Fitting a nanobody to a FliL family protein

How does a binder grip a surface where charged groups, polar groups and exposed backbone lie beside greasy side chains? Covering the greasy parts pays, but polar groups stripped of water need new partners. This site poses that problem, mostly across loops and helices, on a flagellar basal body-associated FliL family protein from Thiohalophilus sp.

Target sequence: MKPRVLFALLVPLLLAPPLWAEDEEDKSEAEEQAAPVVYTAMQPALVVNVNDKGRVRHMQVSVQLKLSDKTIEQYIQQYNPALRHELVMLLSDQPVKKLTSAQGKITLRDEALSALQKVMQEHIQLPAIEAVYFTEMVIQ

Starting nanobody: QVQLQESGGGLVQAGGSLRLSCAASGNIIKYYNTGWYRQAPGKEREFVAAIMTSGTTSYADSVKGRFTISRDNAKNTVYLQMNSLKPEDTAVYYCASGVREYWGQGTQVTVSS

Folding the sequences together gives this model.
């Protein structure tokens, strides 16, 4: 038993309202909805030691995670120490040359995604995280 | 309000197949990860399979290769195709959404030898 799903708010739909309006879920209701994109920041920013030709320097990294849905946020919070540990282990002692190159950044992003997905798979049986973004990487 | 309704359970001989359905209210399947869990008498509820909103799937080792999870966003329904069923698959099967936030009432699957 289907209600009318239409709003024929028809800004210029070709439809003269009487008839065509019926079949349309219109965009003005905006409910033809793509799934909402969900991002969460890993707080606080990470600080790791990095290797600049044998010298120790500090890098601050801001990380954003793209999540599969909003309910994943609670699990990111719950497993935050394990997720942060993986990123610290991945990024520590990296050569500055790698950290400042385009290929090095791509490699590290892909490795970060894989490592974080493994943590989530272990605990909630879903990879859960769809992308990792290093939104700031500042070497001091 | 999220409501989930399982169907498709029943009695089947070992080696047989069943297809479970989880129909959701609203647009739940499009917006939330959805999965199947099962609980046999006297045991804890265990993970069976899940599908992310992206379409990525995950399976318990005990069902890999035999069970397939899929979804139909237009019907707001998730399916579990269960093939090569074994007596140890006997359980109440539950649909869950938002990982474990919302649950259906369960449907009984019984596999006779």

Numbering runs sequentially along each chain, without an antibody scheme. All structures and outcomes here are computed from models of the interface, not measured. Each mutant is compared with its parent, the best design so far, and every substitution is in the binder.

1. Is Asn33→Pro + Ser54→Thr a predicted gain-of-affinity change? Asn33, in the CDR1 loop, hydrogen-bonds to target Ser68 and Asp69 and rests against Leu126; Ser54, in CDR2, grazes target Glu130. Result: No, predicted affinity drops sharply, and no reliable binding pose emerges. Proline may disrupt the backbone bond that position 33 also makes to target Asp69, though the two substitutions cannot be separated.

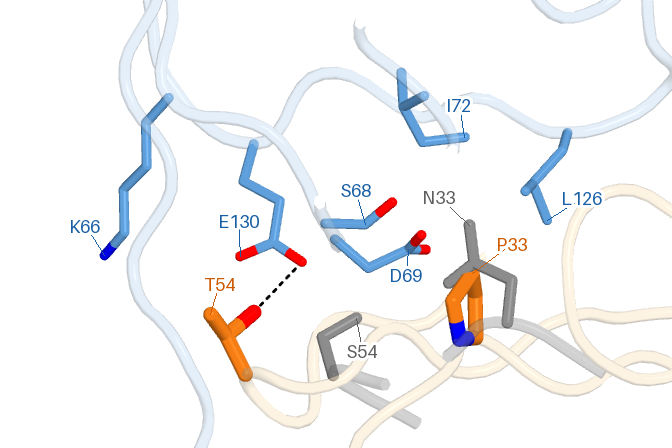
Asn33→Pro + Ser54→Thr, with old side chains gray, new ones orange, and target residues including Ser68, Asp69 and Glu130 blue. These views use one predicted model apiece and draw its polar contacts as dashes; the text goes by what most predictions agree on, which may be fewer bonds.

2. Is Tyr31→Phe + Asn33→Lys harmful or helpful to the complex? In CDR1, Tyr31 lies against target Ala35 and Pro36, while Asn33 bonds to target Ser68 and Asp69. Result: Very harmful in the prediction, which finds no convincing pose. A long, charged lysine may fit poorly beside target Leu126, although the lost tyrosine hydroxyl could also matter.

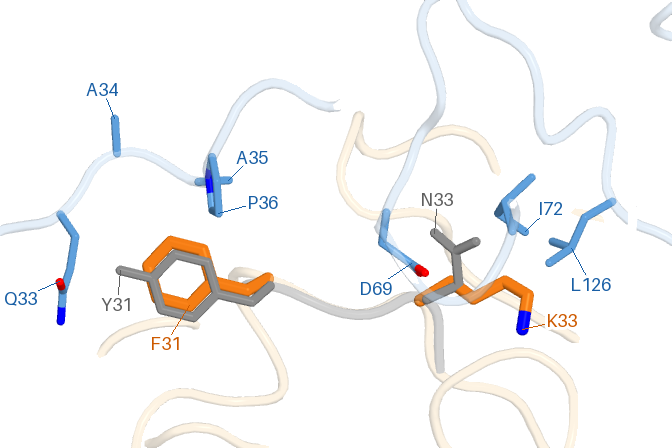
Tyr31→Phe + Asn33→Lys overlaid on the parent's pose, near target Pro36, Asp69 and Leu126.

3. Is the Lys30→Arg + Arg100→Gly mutant predicted to bind more tightly than the parent? Lys30 touches target Gln33 and Ala34, bonding to the former's backbone; Arg100, in CDR3, hydrogen-bonds to target Gln125. Result: No, it is predicted to bind far less tightly, and its placement is uncertain. Glycine removes the side chain that reaches target Gln125 and may loosen CDR3.

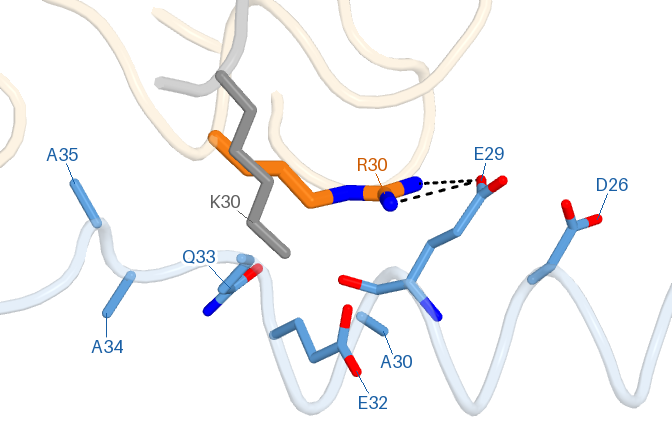
Lys30→Arg near target Glu32, Gln33 and Ala34.

4. Were the binder to carry Ser58→Asn + Val99→Leu + Arg100→Gly, how would it fare? Ser58, in CDR2, hydrogen-bonds to target Gln121 and the Gln125 backbone. In CDR3, Val99 nestles against target Tyr75 and Ile124, and Arg100 bonds to target Gln125. Result: Likely far worse than the parent, with no dependable pose. Crowding at 58 or 99 and a floppier CDR3 are all plausible causes.

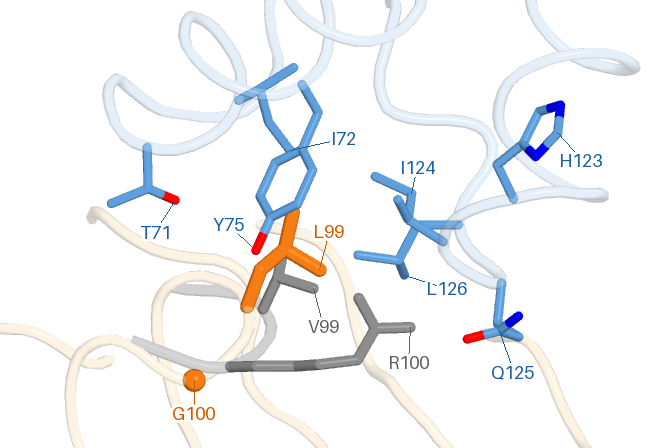
Val99→Leu + Arg100→Gly overlaid on the parent's pose, near target Tyr75, Ile124 and Gln125.

5. What happens to modelled affinity when Ser54→Asp + Ser58→Arg is introduced? Ser54 brushes target Glu130, and Ser58 bridges target Gln121 and Gln125. Result: Predicted affinity falls steeply, and the binder finds no clear seat. Aspartate may repel target Glu130, while arginine may be too long for the space that serine occupies.

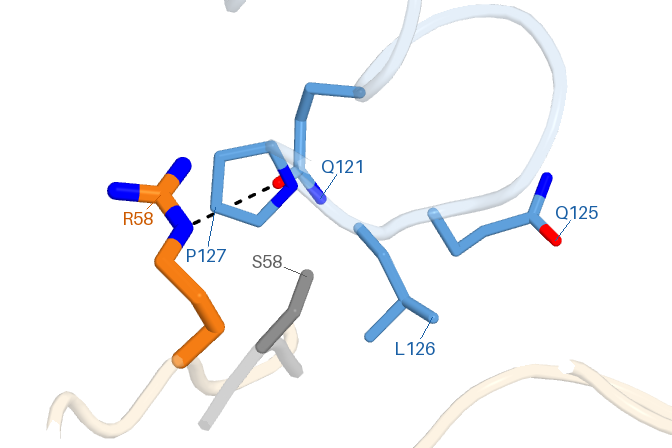
Ser58→Arg near target Gln121, Gln125 and Pro127.

6. Is the Tyr31→Glu + Ser54→Asn mutant expected to be a stronger or weaker binder than the parent? Tyr31 covers target Ala35 and Pro36; Ser54 only just reaches target Glu130. Result: Stronger, as modelled, and it becomes the parent. Glu31 keeps the contact with target Pro36, and Asn54 settles against target Glu130. The binder's Gly98 gains a backbone bond to target Thr71, while its Lys30 leaves target Ala34. A neutral amide may offer more reach than serine without charge repulsion, but neither substitution is tested alone.

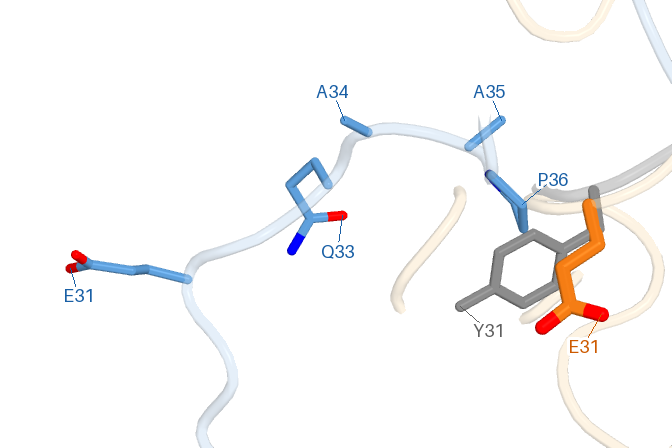
Tyr31→Glu near target Ala35 and Pro36.

7. Is Lys30→Arg + Thr53→Val a predicted gain-of-affinity change? Lys30 leans on target Gln33, and Thr53, in CDR2, hydrogen-bonds to the backbone of target Ser68. Result: No, predicted affinity is about unchanged, so the parent stays. Arg30 merely skims target Gln33 to Ala35, and Val53 skims target Ala35, Ser68 and Asp69. Valine has threonine's shape without its hydroxyl, suggesting that the lost bond is worth little.

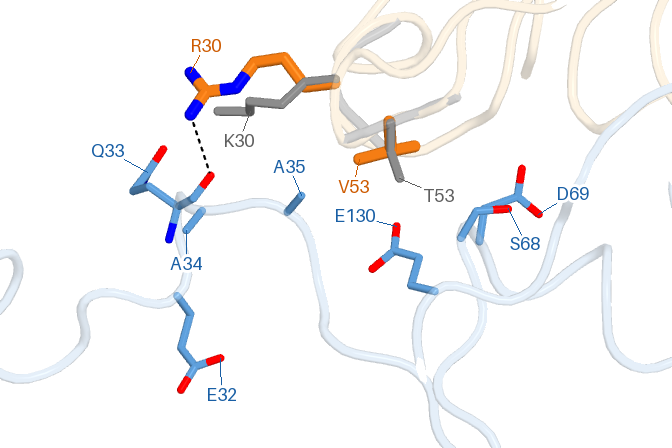
Lys30→Arg + Thr53→Val near target Gln33, Ser68 and Asp69.

8. Is Asn33→Val + Thr53→Val harmful or helpful to the complex? Both original side chains hydrogen-bond to target Ser68, and Asn33 also bonds to target Asp69. Result: Neither; the prediction is roughly neutral, and the parent stays. Val33 retains the backbone bond to target Asp69 and the contact with Leu126. Val53 lies against target Ser68 and Asp69, bonding to Ser68 through its own backbone. Binder Val99 gains target Leu126, but binder Gly98 and Glu101 lose target Thr71. Packing and backbone bonds apparently make up for the missing polar groups.

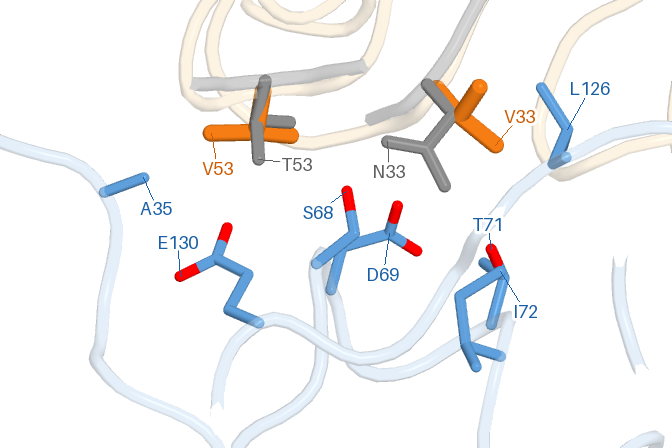
Asn33→Val + Thr53→Val near target Ser68, Asp69 and Leu126.

9. Is the Glu31→Asp + Tyr32→His + Ser58→Arg mutant predicted to bind more tightly than the parent? Glu31 touches target Pro36, Tyr32 lies along target Asp69, Lys70 and Thr71, and Ser58 bonds to target Gln121 and Gln125. Result: No, far less tightly by prediction, with no trustworthy pose. Arg58 recurs from mutant 5, making it a suspect, though the smaller ring at 32 may also cost packing.

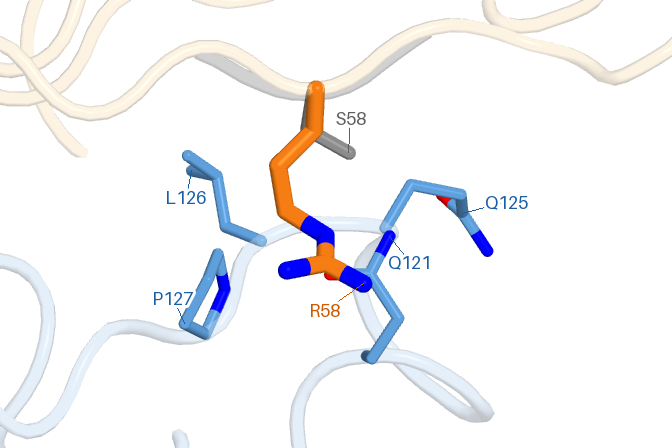
Ser58→Arg overlaid on the parent's pose, near target Gln121 and Gln125.

10. Were the binder to carry Tyr32→Pro + Thr53→Leu, how would it fare? Tyr32 spans target Asp69 to Thr71, and Thr53 bonds to the neighbouring target Ser68. Result: Likely much worse than the parent; the model cannot place it with confidence. Proline removes the aromatic surface and may distort CDR1, while leucine may overfill position 53.

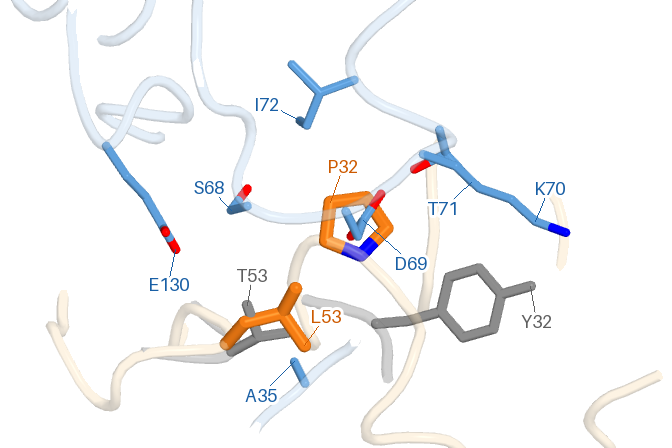
Tyr32→Pro + Thr53→Leu overlaid on the parent's pose, near target Ser68 to Thr71.

11. What happens to modelled affinity when Tyr32→Lys + Asn33→His is introduced? Together, these CDR1 neighbours contact target Ser68 to Thr71 and Leu126. Result: Computed affinity falls a long way, leaving the pose in doubt. Lysine could be repelled by target Lys70, and histidine may be too bulky at 33.

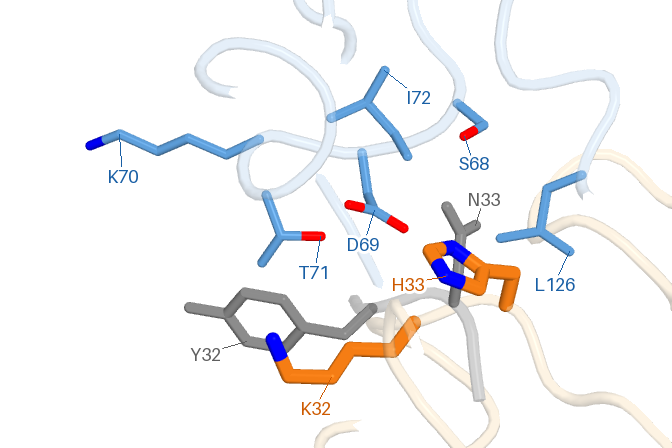
Tyr32→Lys + Asn33→His near target Asp69, Lys70 and Leu126.

12. Is the Lys30→Arg + Thr53→Val + Glu101→Arg mutant expected to be stronger or weaker than the parent? Lys30 touches target Gln33, and Thr53 bonds to target Ser68. Glu101, in CDR3, touches target Thr71 and hydrogen-bonds to Gln74. Result: Stronger in the prediction, and it becomes the parent. Arg30 bonds to the backbone of target Gln33, Val53 rests on target Asp69, and Arg101 grazes target Thr71. Binder Asn33 shifts a bond from target Ser68 to Thr71, which loses its bond to binder Gly98. Since the first two substitutions are neutral together in mutant 7, Glu101→Arg makes the difference here. Its sparse contacts do not explain why; attraction to the target's acidic residues is one possibility.

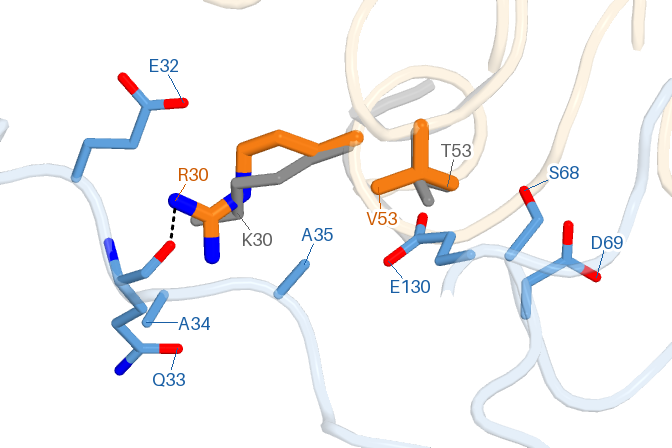
Lys30→Arg + Thr53→Val near target Gln33, Ser68 and Asp69.

13. Is Glu31→His + Tyr32→Arg + Arg100→Met a predicted gain-of-affinity change? Glu31 lightly touches target Pro36 and Asp69, Tyr32 covers target Asp69 to Thr71, and Arg100 bonds to target Gln125. Result: No, it greatly reduces predicted affinity, and no credible pose remains. Losing the tyrosine ring or the arginine's bond could each contribute, as could the change at 31.

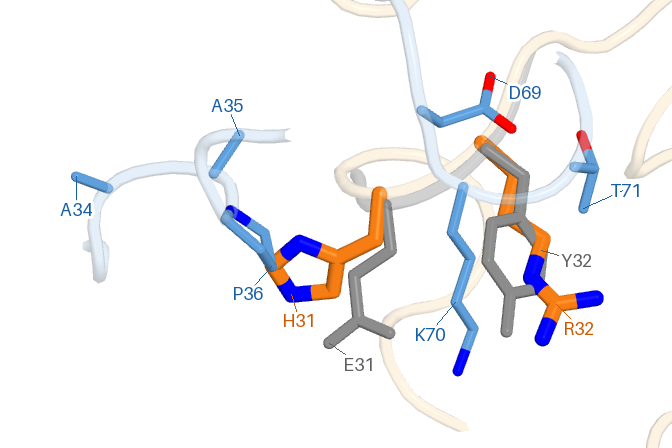
Glu31→His + Tyr32→Arg overlaid on the parent's pose, near target Pro36, Asp69 and Lys70.

14. Is Asn54→Ala + Val99→Phe harmful or helpful to the complex? Asn54 sits against target Glu130, and Val99 against target Tyr75 and Ile124. Result: Very harmful, as modelled. Both new residues keep those partners, and Ala54 adds a backbone bond to target Glu130. Binder Asn33 switches from target Thr71 back to Ser68, binder Ser58 gains target Pro127, and binder Ala50 loses target Leu126. These contacts hardly explain so large a loss, though the bulky ring may nudge the binder out of place.

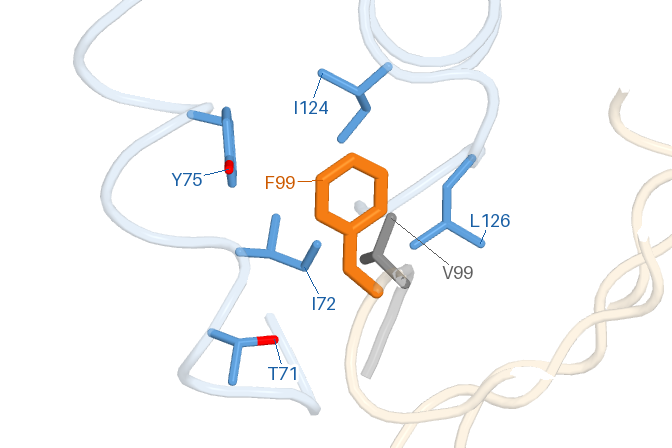
Val99→Phe near target Tyr75 and Ile124, with the parent overlaid on the mutant's pose.

15. Is the Ile29→Phe + Asn33→Val mutant predicted to bind more tightly than the parent? Ile29, in CDR1, has no consistent target contact; Asn33 bonds to target Asp69 and Thr71 and touches Leu126. Result: Yes, it is predicted to bind more tightly, and it becomes the parent. Phe29 also lacks a steady partner, while Val33 keeps the backbone bond to target Asp69 and the Leu126 contact. In the binder's framework, Tyr37 now bonds to the backbone of target Gln125, and Phe47 reaches target Gln121. Binder Ser58 loses its bond to that glutamine, and binder Arg30 and Ala50 lose some packing. Valine may suit the greasy leucine, and Phe29 may reshape CDR1, but neither earns the credit alone.

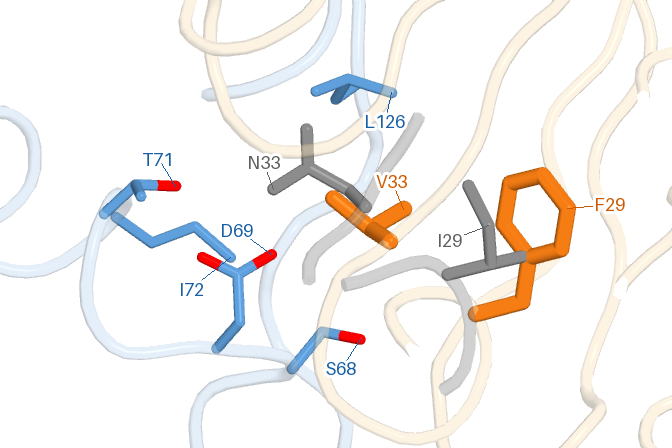
Ile29→Phe + Asn33→Val, shown with target Asp69, Thr71 and Leu126.

16. Were the binder to carry Gly98→Ser + Arg100→Tyr, how would it fare? In CDR3, Gly98 brushes target Asp69 and Thr71, and Arg100 now only skims target Tyr75, His123 and Ile124. Result: Likely far worse than the parent. Ser98 hydrogen-bonds to target Asp69 and Thr71, while Tyr100 finds no lasting contact. Binder Ala50 and Arg101 gain contacts, but Val53 and Val99 lose backbone bonds to target Glu130 and Thr71, respectively, and binder Tyr32 leaves target Lys70. The new bonds may come at the expense of the overall fit.

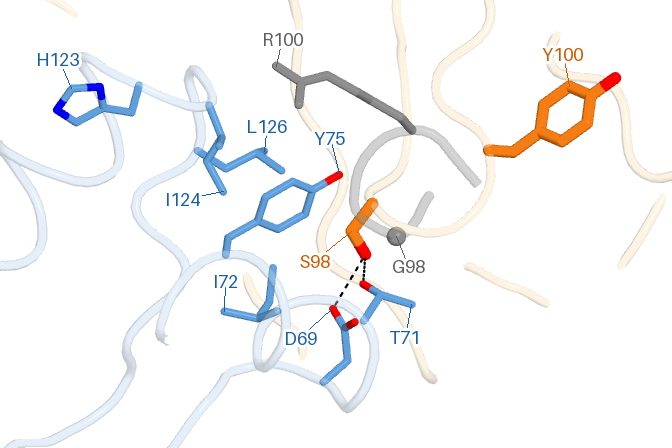
Gly98→Ser + Arg100→Tyr, shown with target Asp69, Thr71, Tyr75 and Ile124.

The best design is mutant 15, predicted to be far better than the start. It carries Ile29→Phe + Lys30→Arg + Tyr31→Glu + Asn33→Val + Thr53→Val + Ser54→Asn + Glu101→Arg.

Final sequence: QVQLQESGGGLVQAGGSLRLSCAASGNIFREYVTGWYRQAPGKEREFVAAIMVNGTTSYADSVKGRFTISRDNAKNTVYLQMNSLKPEDTAVYYCASGVRRYWGQGTQVTVSS

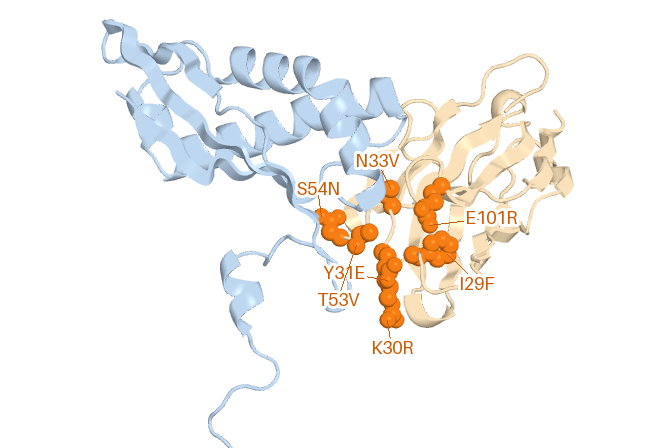
The final complex, with the target pale blue, the binder pale orange, and side chains that differ from the start as orange spheres.

What does this target want? In CDR1, the predictions favor tyrosine at 32, lying along target Asp69 to Thr71, and a compact valine or asparagine at 33, touching target Leu126 with its backbone bonded to Asp69. In CDR2, they favor valine or threonine at 53, a neutral asparagine at 54 beside target Glu130, and a small serine at 58. In CDR3, they favor valine at 99 against target Ile72, Tyr75 and Ile124, and arginine over glutamate at 101. Binder Met52 covers target Ser68 and Pro127 to Glu130, and framework Tyr37 and Phe47 meet target Gln125, though no mutant tests these three.

The predictions argue against replacing binder Tyr32 or Arg100, putting proline or a large residue at 33, or enlarging 58, 98 or 99, with the caution that each warning comes from combined substitutions. Overall, they favor close packing and backbone hydrogen bonds over simply adding polar side chains.